A tyrosine on a strand, with lysines and arginines for neighbours, marks the site on Pseudomonas TniQ where this 74-residue minibinder is modelled. Every structure and binding effect here is a prediction and may be mistaken.

Target sequence: MVEDLLPILRDRYPEFFSHAPLREIGCLPGWRGLLDELCGALTTYLKAHPEVPQVRARQVKEKFGGLRFYYSGGDATCRELIARAEERSLATCEVCGRAGMLGGEDWLRVRCLEHVNWLPPSDCA

Starting binder: MRKSERELREEAFRILRILERHGVMRIVGYDENGNPIVEPNDGEIIRFDSAEDAVDYFEEELLMIFIEELRRLQ

Predicted complex (target, then binder):
């Protein structure tokens, strides 16, 4: 059974993830750490800059191997923090969070050596 | 996939028209590159870094409308 990241992120960062349209985090749990670090950095920045519109996640998913974090609000600093997290995802195993490499022919994904052939359980697909 | 930025932008607007007809969002402007700036029903403003991002975002929104419709039929 694959861990569902949305309840975890909503509990820790309701300001980013409790907005009604967001129904899931469409990636494997190995990116939990990088998402947590991103949200921590955004929280620190936004608290220091209350004039910046609140960042709210609109879609968060994997596409072509990398993290895609679509949002409303924010400013150029928020955009840069999010872009860094997306860049880091291209070197972070989606399954476990260890260092990984982008690979695959038909289905691009980022995996460490242990998970290069890992497949999700059928009830999670 | 070798779609140009122009082709992706055209695709984004085609999908966006459908989303507007379903009342889930509307266009409120254009960025420097001609990509749409949109407002969902909650008054938030969403901007995209590229036409590809806009297409990717809108395709999932359209898919969610379709899934919601199927769920109502059951």
């Amino acid at each position: 059974m694959v861990e569902d990241l949305l309840p975890i992120l909503r509990d820790r960062y309701p300001e980013f993830f409790s907005h009604a349209p967001l129904r899931e985090i469409g990636c494997l749990p190995g990116w939990r750490g990088l998402l947590d670090e991103l949200c921590g950095a955004l929280t620190t920045y936004l608290k220091a800059h209350p004039e910046v519109p609140q960042v709210r996640a609109r879609q968060v998913k994997e596409k072509f191997g990398g993290l895609r974090f679509y949002y409303s609000g924010g400013d150029a600093t928020c955009r840069e923090l999010i872009a860094r997290a997306e860049e880091r995802s291209l070197a972070t195993c989606e399954v476990c969070g260890r260092a990984g490499m982008l690979g695959g022919e038909d289905w691009l994904r980022v995996r460490c050596l242990e998970h290069v052939n890992w497949l999700p359980p059928s009830d999670c697909a | 996939m070798r779609k140009s930025e122009r082709e992706l932008r055209e695709e984004a607007f085609r999908i966006l028209r459908i989303l507007e007809r379903h009342g889930v969002m509307r266009i409120v402007g254009y960025d420097e590159n001609g990509n749409p700036i949109v407002e969902p029903n909650d008054g938030e403003i969403i901007r995209f870094d590229s036409a590809e991002d806009a297409v990717d975002y809108f395709e999932e929104e359209l898919l969610m409308i379709f899934i919601e419709e199927l769920r109502r039929l059951q």

Each design edits the best design so far and is compared with it. Residues belong to the binder unless assigned to TniQ, the target.

## Design 1: E61T

What does E61T do in the binder's second helix?

Result: A predicted loss. Threonine keeps the glutamate's hydrogen bond to TniQ Q59, so the cost may lie elsewhere: D56 loses a backbone hydrogen bond with TniQ K61, and D49 comes near the similarly charged TniQ E86.

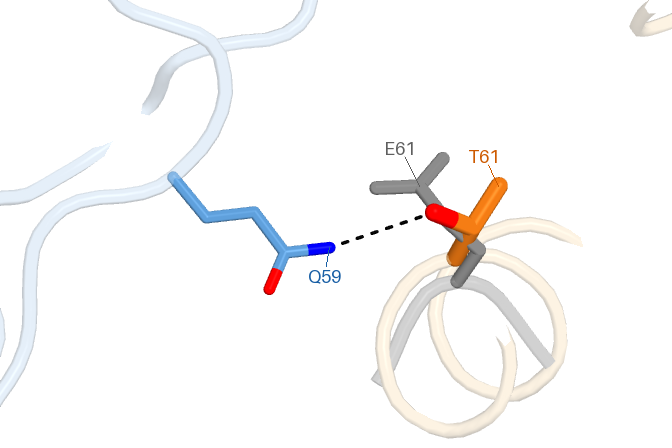
E61T beside TniQ Q59, with the old side chain gray, the new one orange and the target residue blue. In every panel, a dashed line is a polar contact in that particular model; a bond that most other predictions lack is treated as absent in the text.

## Design 2: E60R

How does the neighbouring position respond to a charge reversal, E60R?

Result: The predicted loss is large. E60 forms a salt bridge with TniQ K61 and rests against TniQ Q59, whereas arginine finds no lasting partner and the binder sits differently. Repulsion from the lysine is a likely cause.

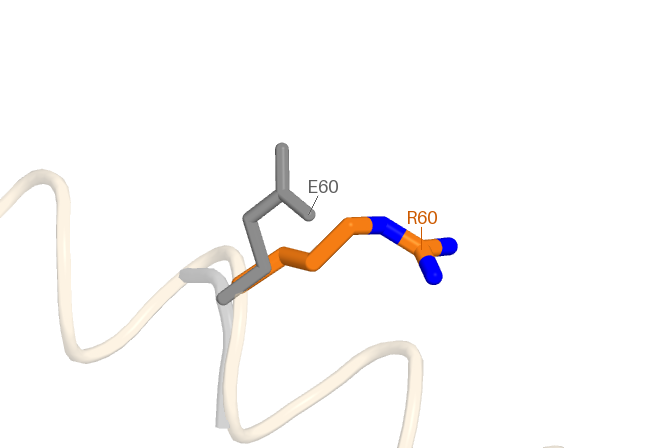
E60R, with the old binder laid onto the new pose and no target residue near enough to draw.

## Design 3: E52R

What about the same reversal earlier in that helix, E52R?

Result: Another large predicted loss. E52 pairs with TniQ R68, and with arginine in its place the binder cannot be positioned reliably. The edit probably turns an attraction into a repulsion.

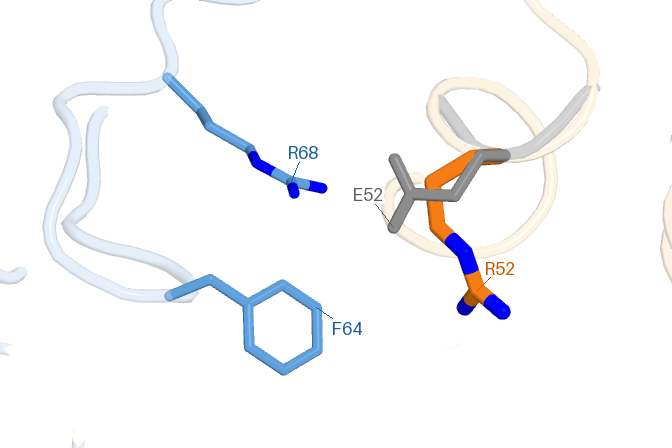
E52R laid onto the earlier pose, near TniQ F64 and R68.

## Design 4: E61Y

Does an aromatic ring, E61Y, suit the second helix?

Result: No, it brings a large predicted loss. The glutamate hydrogen-bonds to TniQ Q59, while the variant has no dependable placement. Both a smaller and a bulkier neutral residue fare worse, suggesting that glutamate's charge or reach matters.

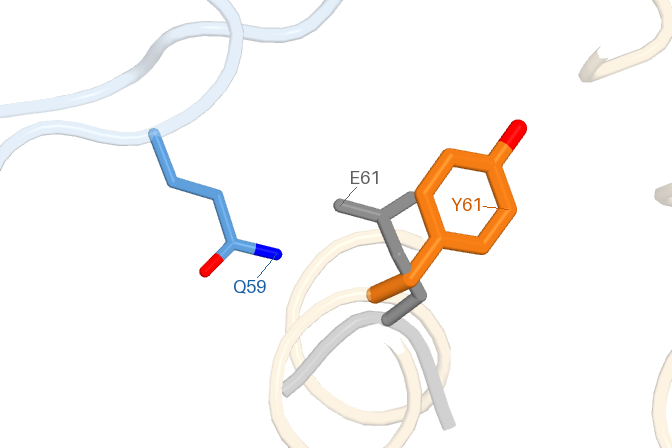
E61Y beside TniQ Q59.

## Design 5: Y57N

What happens when Y57N trades a ring in this helix for a small amide?

Result: A large predicted loss follows, and the docking becomes uncertain. Y57 lies against the target's R58, Q59 and Y70, a broad surface that asparagine probably cannot cover.

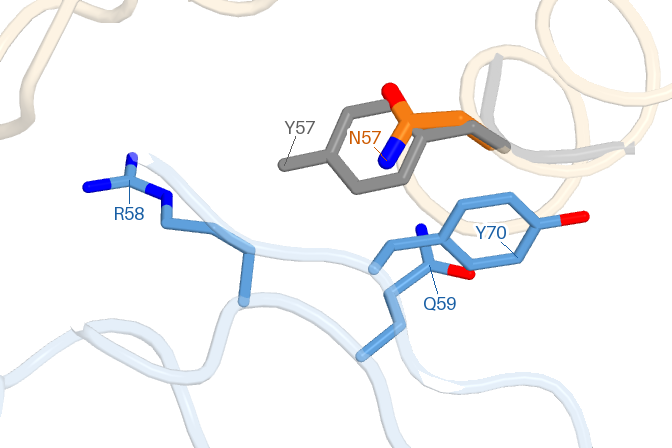
Y57N laid onto the earlier pose, with TniQ R58, Q59 and Y70.

## Design 6: D56E/E68N

How does the helix take D56E/E68N, lengthening one acid and neutralizing another?

Result: The pair gives a large predicted loss. D56 originally bridges to the target's K61, K63 and R68, and E68 to its R23. The variant has no trustworthy pose, and either edit could be responsible.

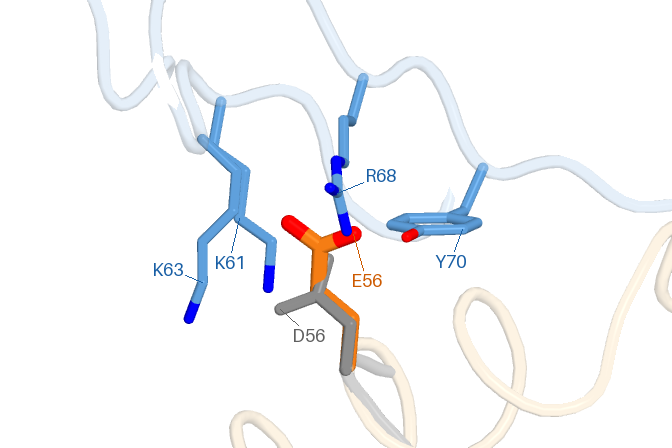
D56E laid onto the earlier pose, among TniQ K61, K63, R68 and Y70.

## Design 7: E44L/D56E

What if the longer acid comes with a hydrophobic loop edit, as E44L/D56E?

Result: Again the predicted loss is large, with the placement unresolved. Leucine cannot reproduce E44's salt bridge to TniQ R56 or its side-chain hydrogen bond to TniQ S72. D56E is suspect after appearing in two losses, but it is never tested alone.

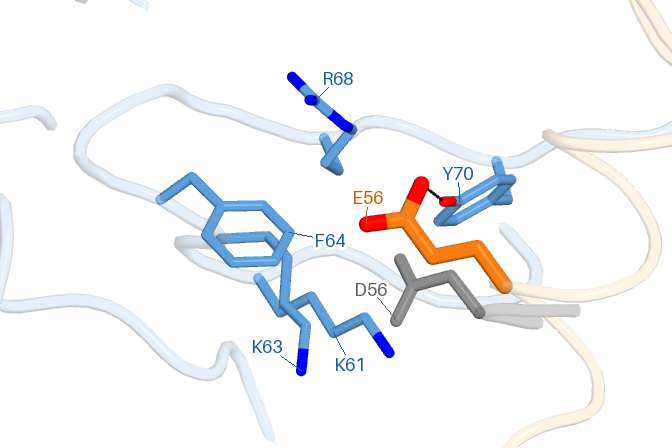
D56E among TniQ K61, K63, F64, R68 and Y70.

## Design 8: D49A

What comes of trimming a loop acid with D49A?

Result: A predicted gain, so D49A is carried forward. The salt bridge to TniQ R79 disappears and alanine makes no persistent contact, but I45 gains a backbone-to-backbone hydrogen bond with TniQ G73. The loop may settle better without its charged tether.

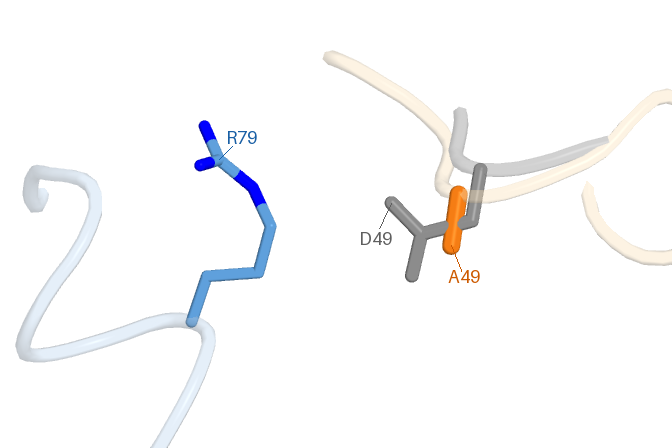
D49A beside TniQ R79.

## Design 9: Y57Q

Can a longer amide, Y57Q, stand in for the helix's tyrosine?

Result: It produces a large predicted loss. As with asparagine, no reliable arrangement replaces the ring's contacts with TniQ R58, Q59 and Y70. Aromatic surface seems to be what both amides lack.

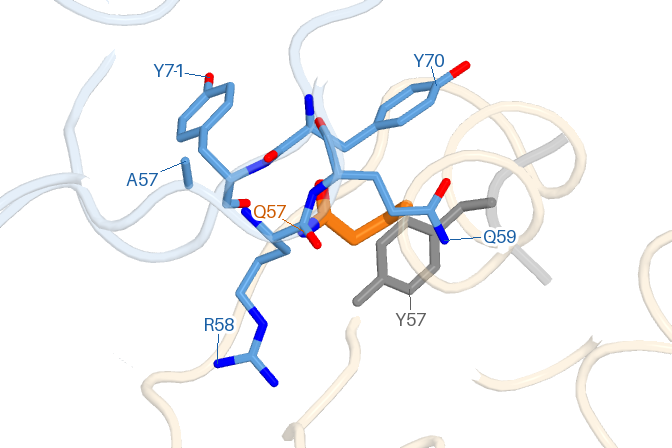
Y57Q laid onto the earlier pose, near TniQ R58, Q59 and Y70.

## Design 10: I46D/E61N

How does I46D/E61N fare, adding charge to the loop and removing it from the helix?

Result: A large predicted loss, leaving the pose in doubt. Aspartate replaces a hydrophobic side chain nestled against TniQ R58 and S72, while asparagine shortens the partner of TniQ Q59. Their effects cannot be separated.

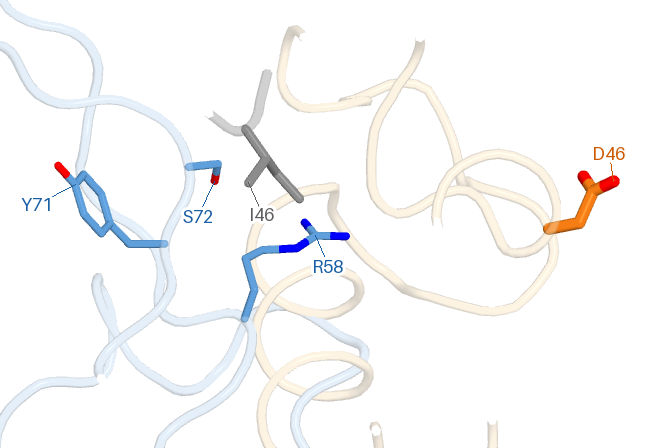
I46D laid onto the earlier pose, with TniQ R58, Y71 and S72.

## Design 11: I27L

Does moving a methyl branch in the first strand, I27L, make a difference?

Result: Yes, a predicted gain, and I27L joins D49A. Neither side chain holds a contact with the target, but the binder shifts. E32 now meets TniQ A76 and bridges to TniQ R79, despite approaching the target's acidic E80. P40 leaves TniQ R58, E44 stops resting on TniQ S72, and I45's bond to TniQ G73 goes. The effect is presumably indirect, through the binder's own packing.

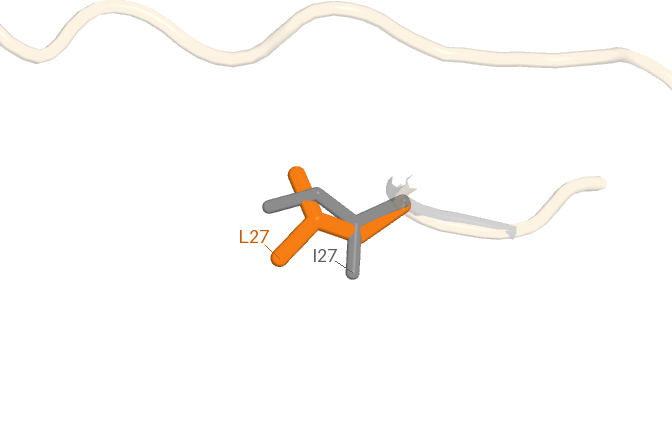
I27L, with the old binder laid onto the new pose and no target residue near enough to draw.

## Design 12: D56N/E60D

What follows from D56N/E60D, neutralizing one helix acid and shortening another?

Result: The design shows a large predicted loss. D60 keeps the salt bridges to TniQ K61 and K63. N56 still touches TniQ K63 and F64 and adds a backbone hydrogen bond with that lysine, but loses the bridge to TniQ R68, a plausible source of the cost.

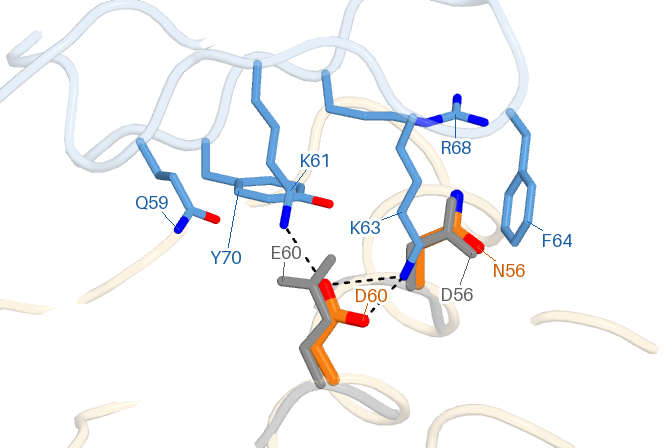
D56N/E60D with TniQ K61, K63, F64 and R68.

## Design 13: E52Y/D53W

How do two aromatics, E52Y/D53W, suit the early part of the second helix?

Result: Together they cause a large predicted loss, with no convincing placement. Both original acids pair with TniQ R68, and D53 also lies against TniQ Y70. Lost charge, added bulk or both could explain it.

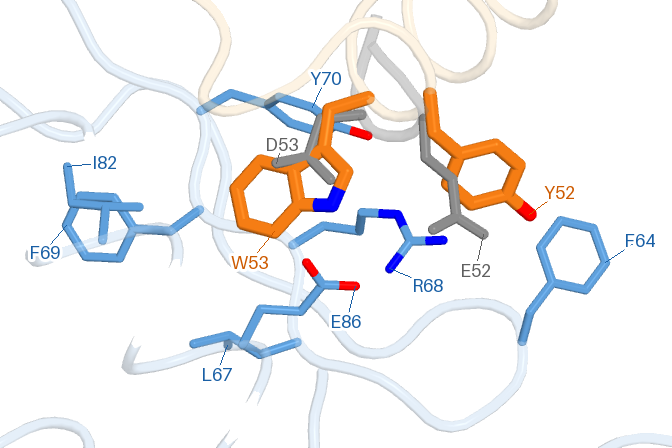
E52Y/D53W near TniQ F64, R68, Y70 and E86.

## Design 14: E60D

What does E60D do alone?

Result: The prediction is essentially unchanged, and the edit is not kept. Either acid reaches TniQ K61 and K63, so charge appears to matter more than length. This points to D56N as the likelier problem in design 12.

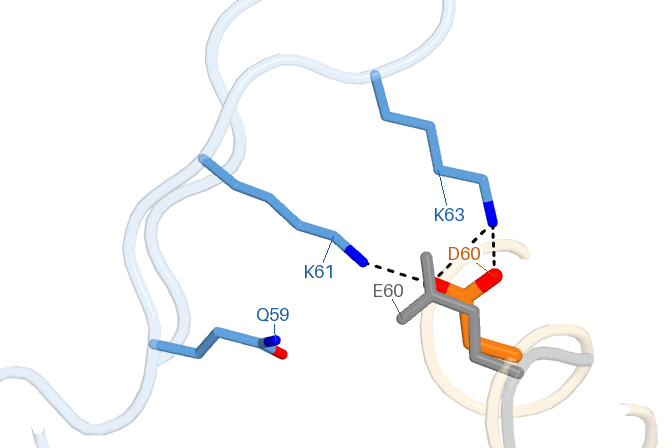
E60D beside TniQ Q59, K61 and K63.

## Design 15: E44D

How does the same shortening play out in the loop, with E44D?

Result: Here it is a predicted loss. Aspartate keeps the salt bridge to TniQ R58 and adds contacts with the target's R56 and S72. However, the binder shifts and E32 leaves TniQ A76 and R79, which may outweigh both these additions and D56's regained bridges to TniQ K61 and K63.

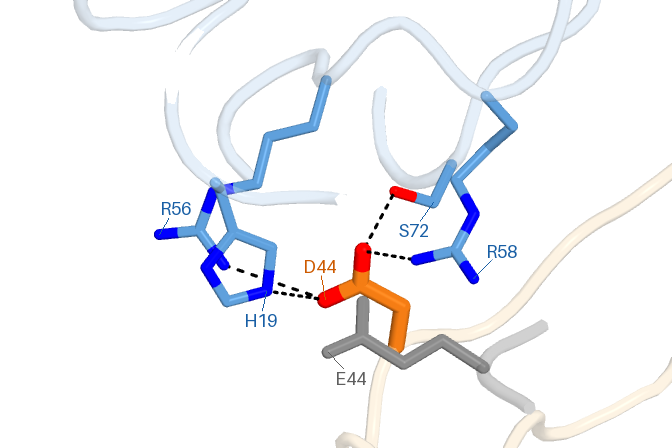
E44D with TniQ H19, R56, R58 and S72.

## Design 16: E10A

What is the effect of E10A in the first helix?

Result: No appreciable predicted change, so the best design so far stands. This fits a position where neither glutamate nor alanine consistently engages the target.

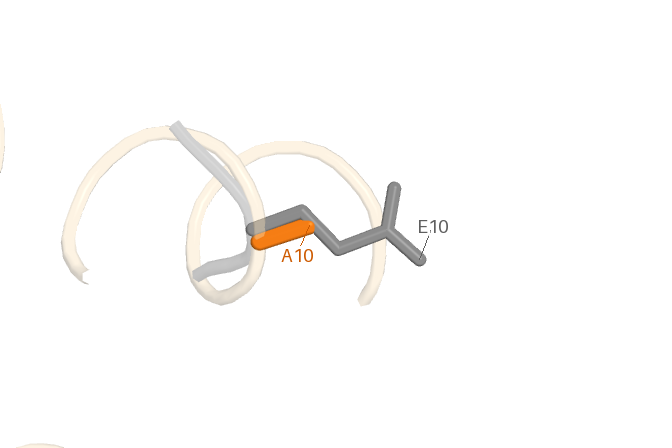
E10A, with no target residue near enough to draw.

## Design 17: I45E/M64E

What happens when I45E/M64E makes hydrophobic residues in the loop and second helix acidic?

Result: A predicted gain, and both edits are kept. I45 only grazes the target, whereas E45 rests on TniQ S72, makes a backbone hydrogen bond with TniQ R58 and bonds to the backbone of TniQ G73. Position 64 has no stable contact before or after. Extra negative charge may suit this basic site, but neither edit is tested separately.

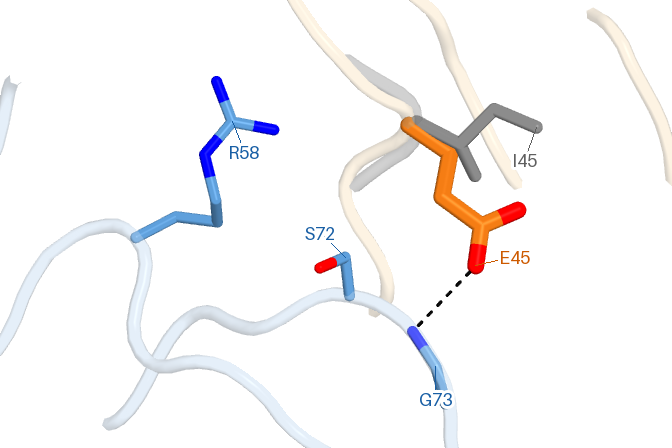
I45E with TniQ R58, S72 and G73.

## What the predictions favor

The overall best is design 17, carrying I27L/I45E/D49A/M64E. It shows a large predicted gain over the start and a confidently modelled interface.

Final binder: MRKSERELREEAFRILRILERHGVMRLVGYDENGNPIVEPNDGEEIRFASAEDAVDYFEEELLEIFIEELRRLQ

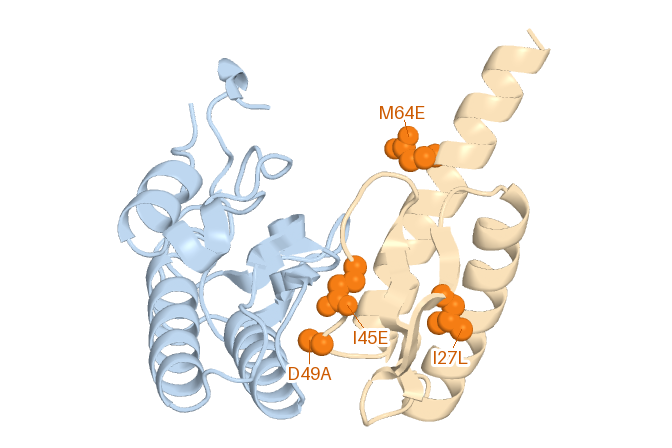
The final complex, with TniQ pale blue, the binder pale orange and side chains that differ from the start as orange spheres.

The predictions favor an acidic helix face with an aromatic residue within it. E52, D53 and D56 gather around TniQ R68, either acid at position 60 pairs with TniQ K61 and K63, and Y57 lies against TniQ Y70. Glutamate remains preferred at 61, although the final contacts do not explain why.

In the loops, they favor glutamates at 32, 44 and 45, meeting the target's R79, H19 and G73 respectively. R47 pairs its backbone with that of TniQ Y71, F48 adds a ring against TniQ Y70, and the small A49 fits against TniQ I82 and A83. Leucine at 27 seems to help indirectly.

They disfavor arginine at 52 or 60, amides at 57 and a shorter acid at 44. Paired edits also suggest caution about replacing D56, charging I46 or putting bulky rings at 52 and 53.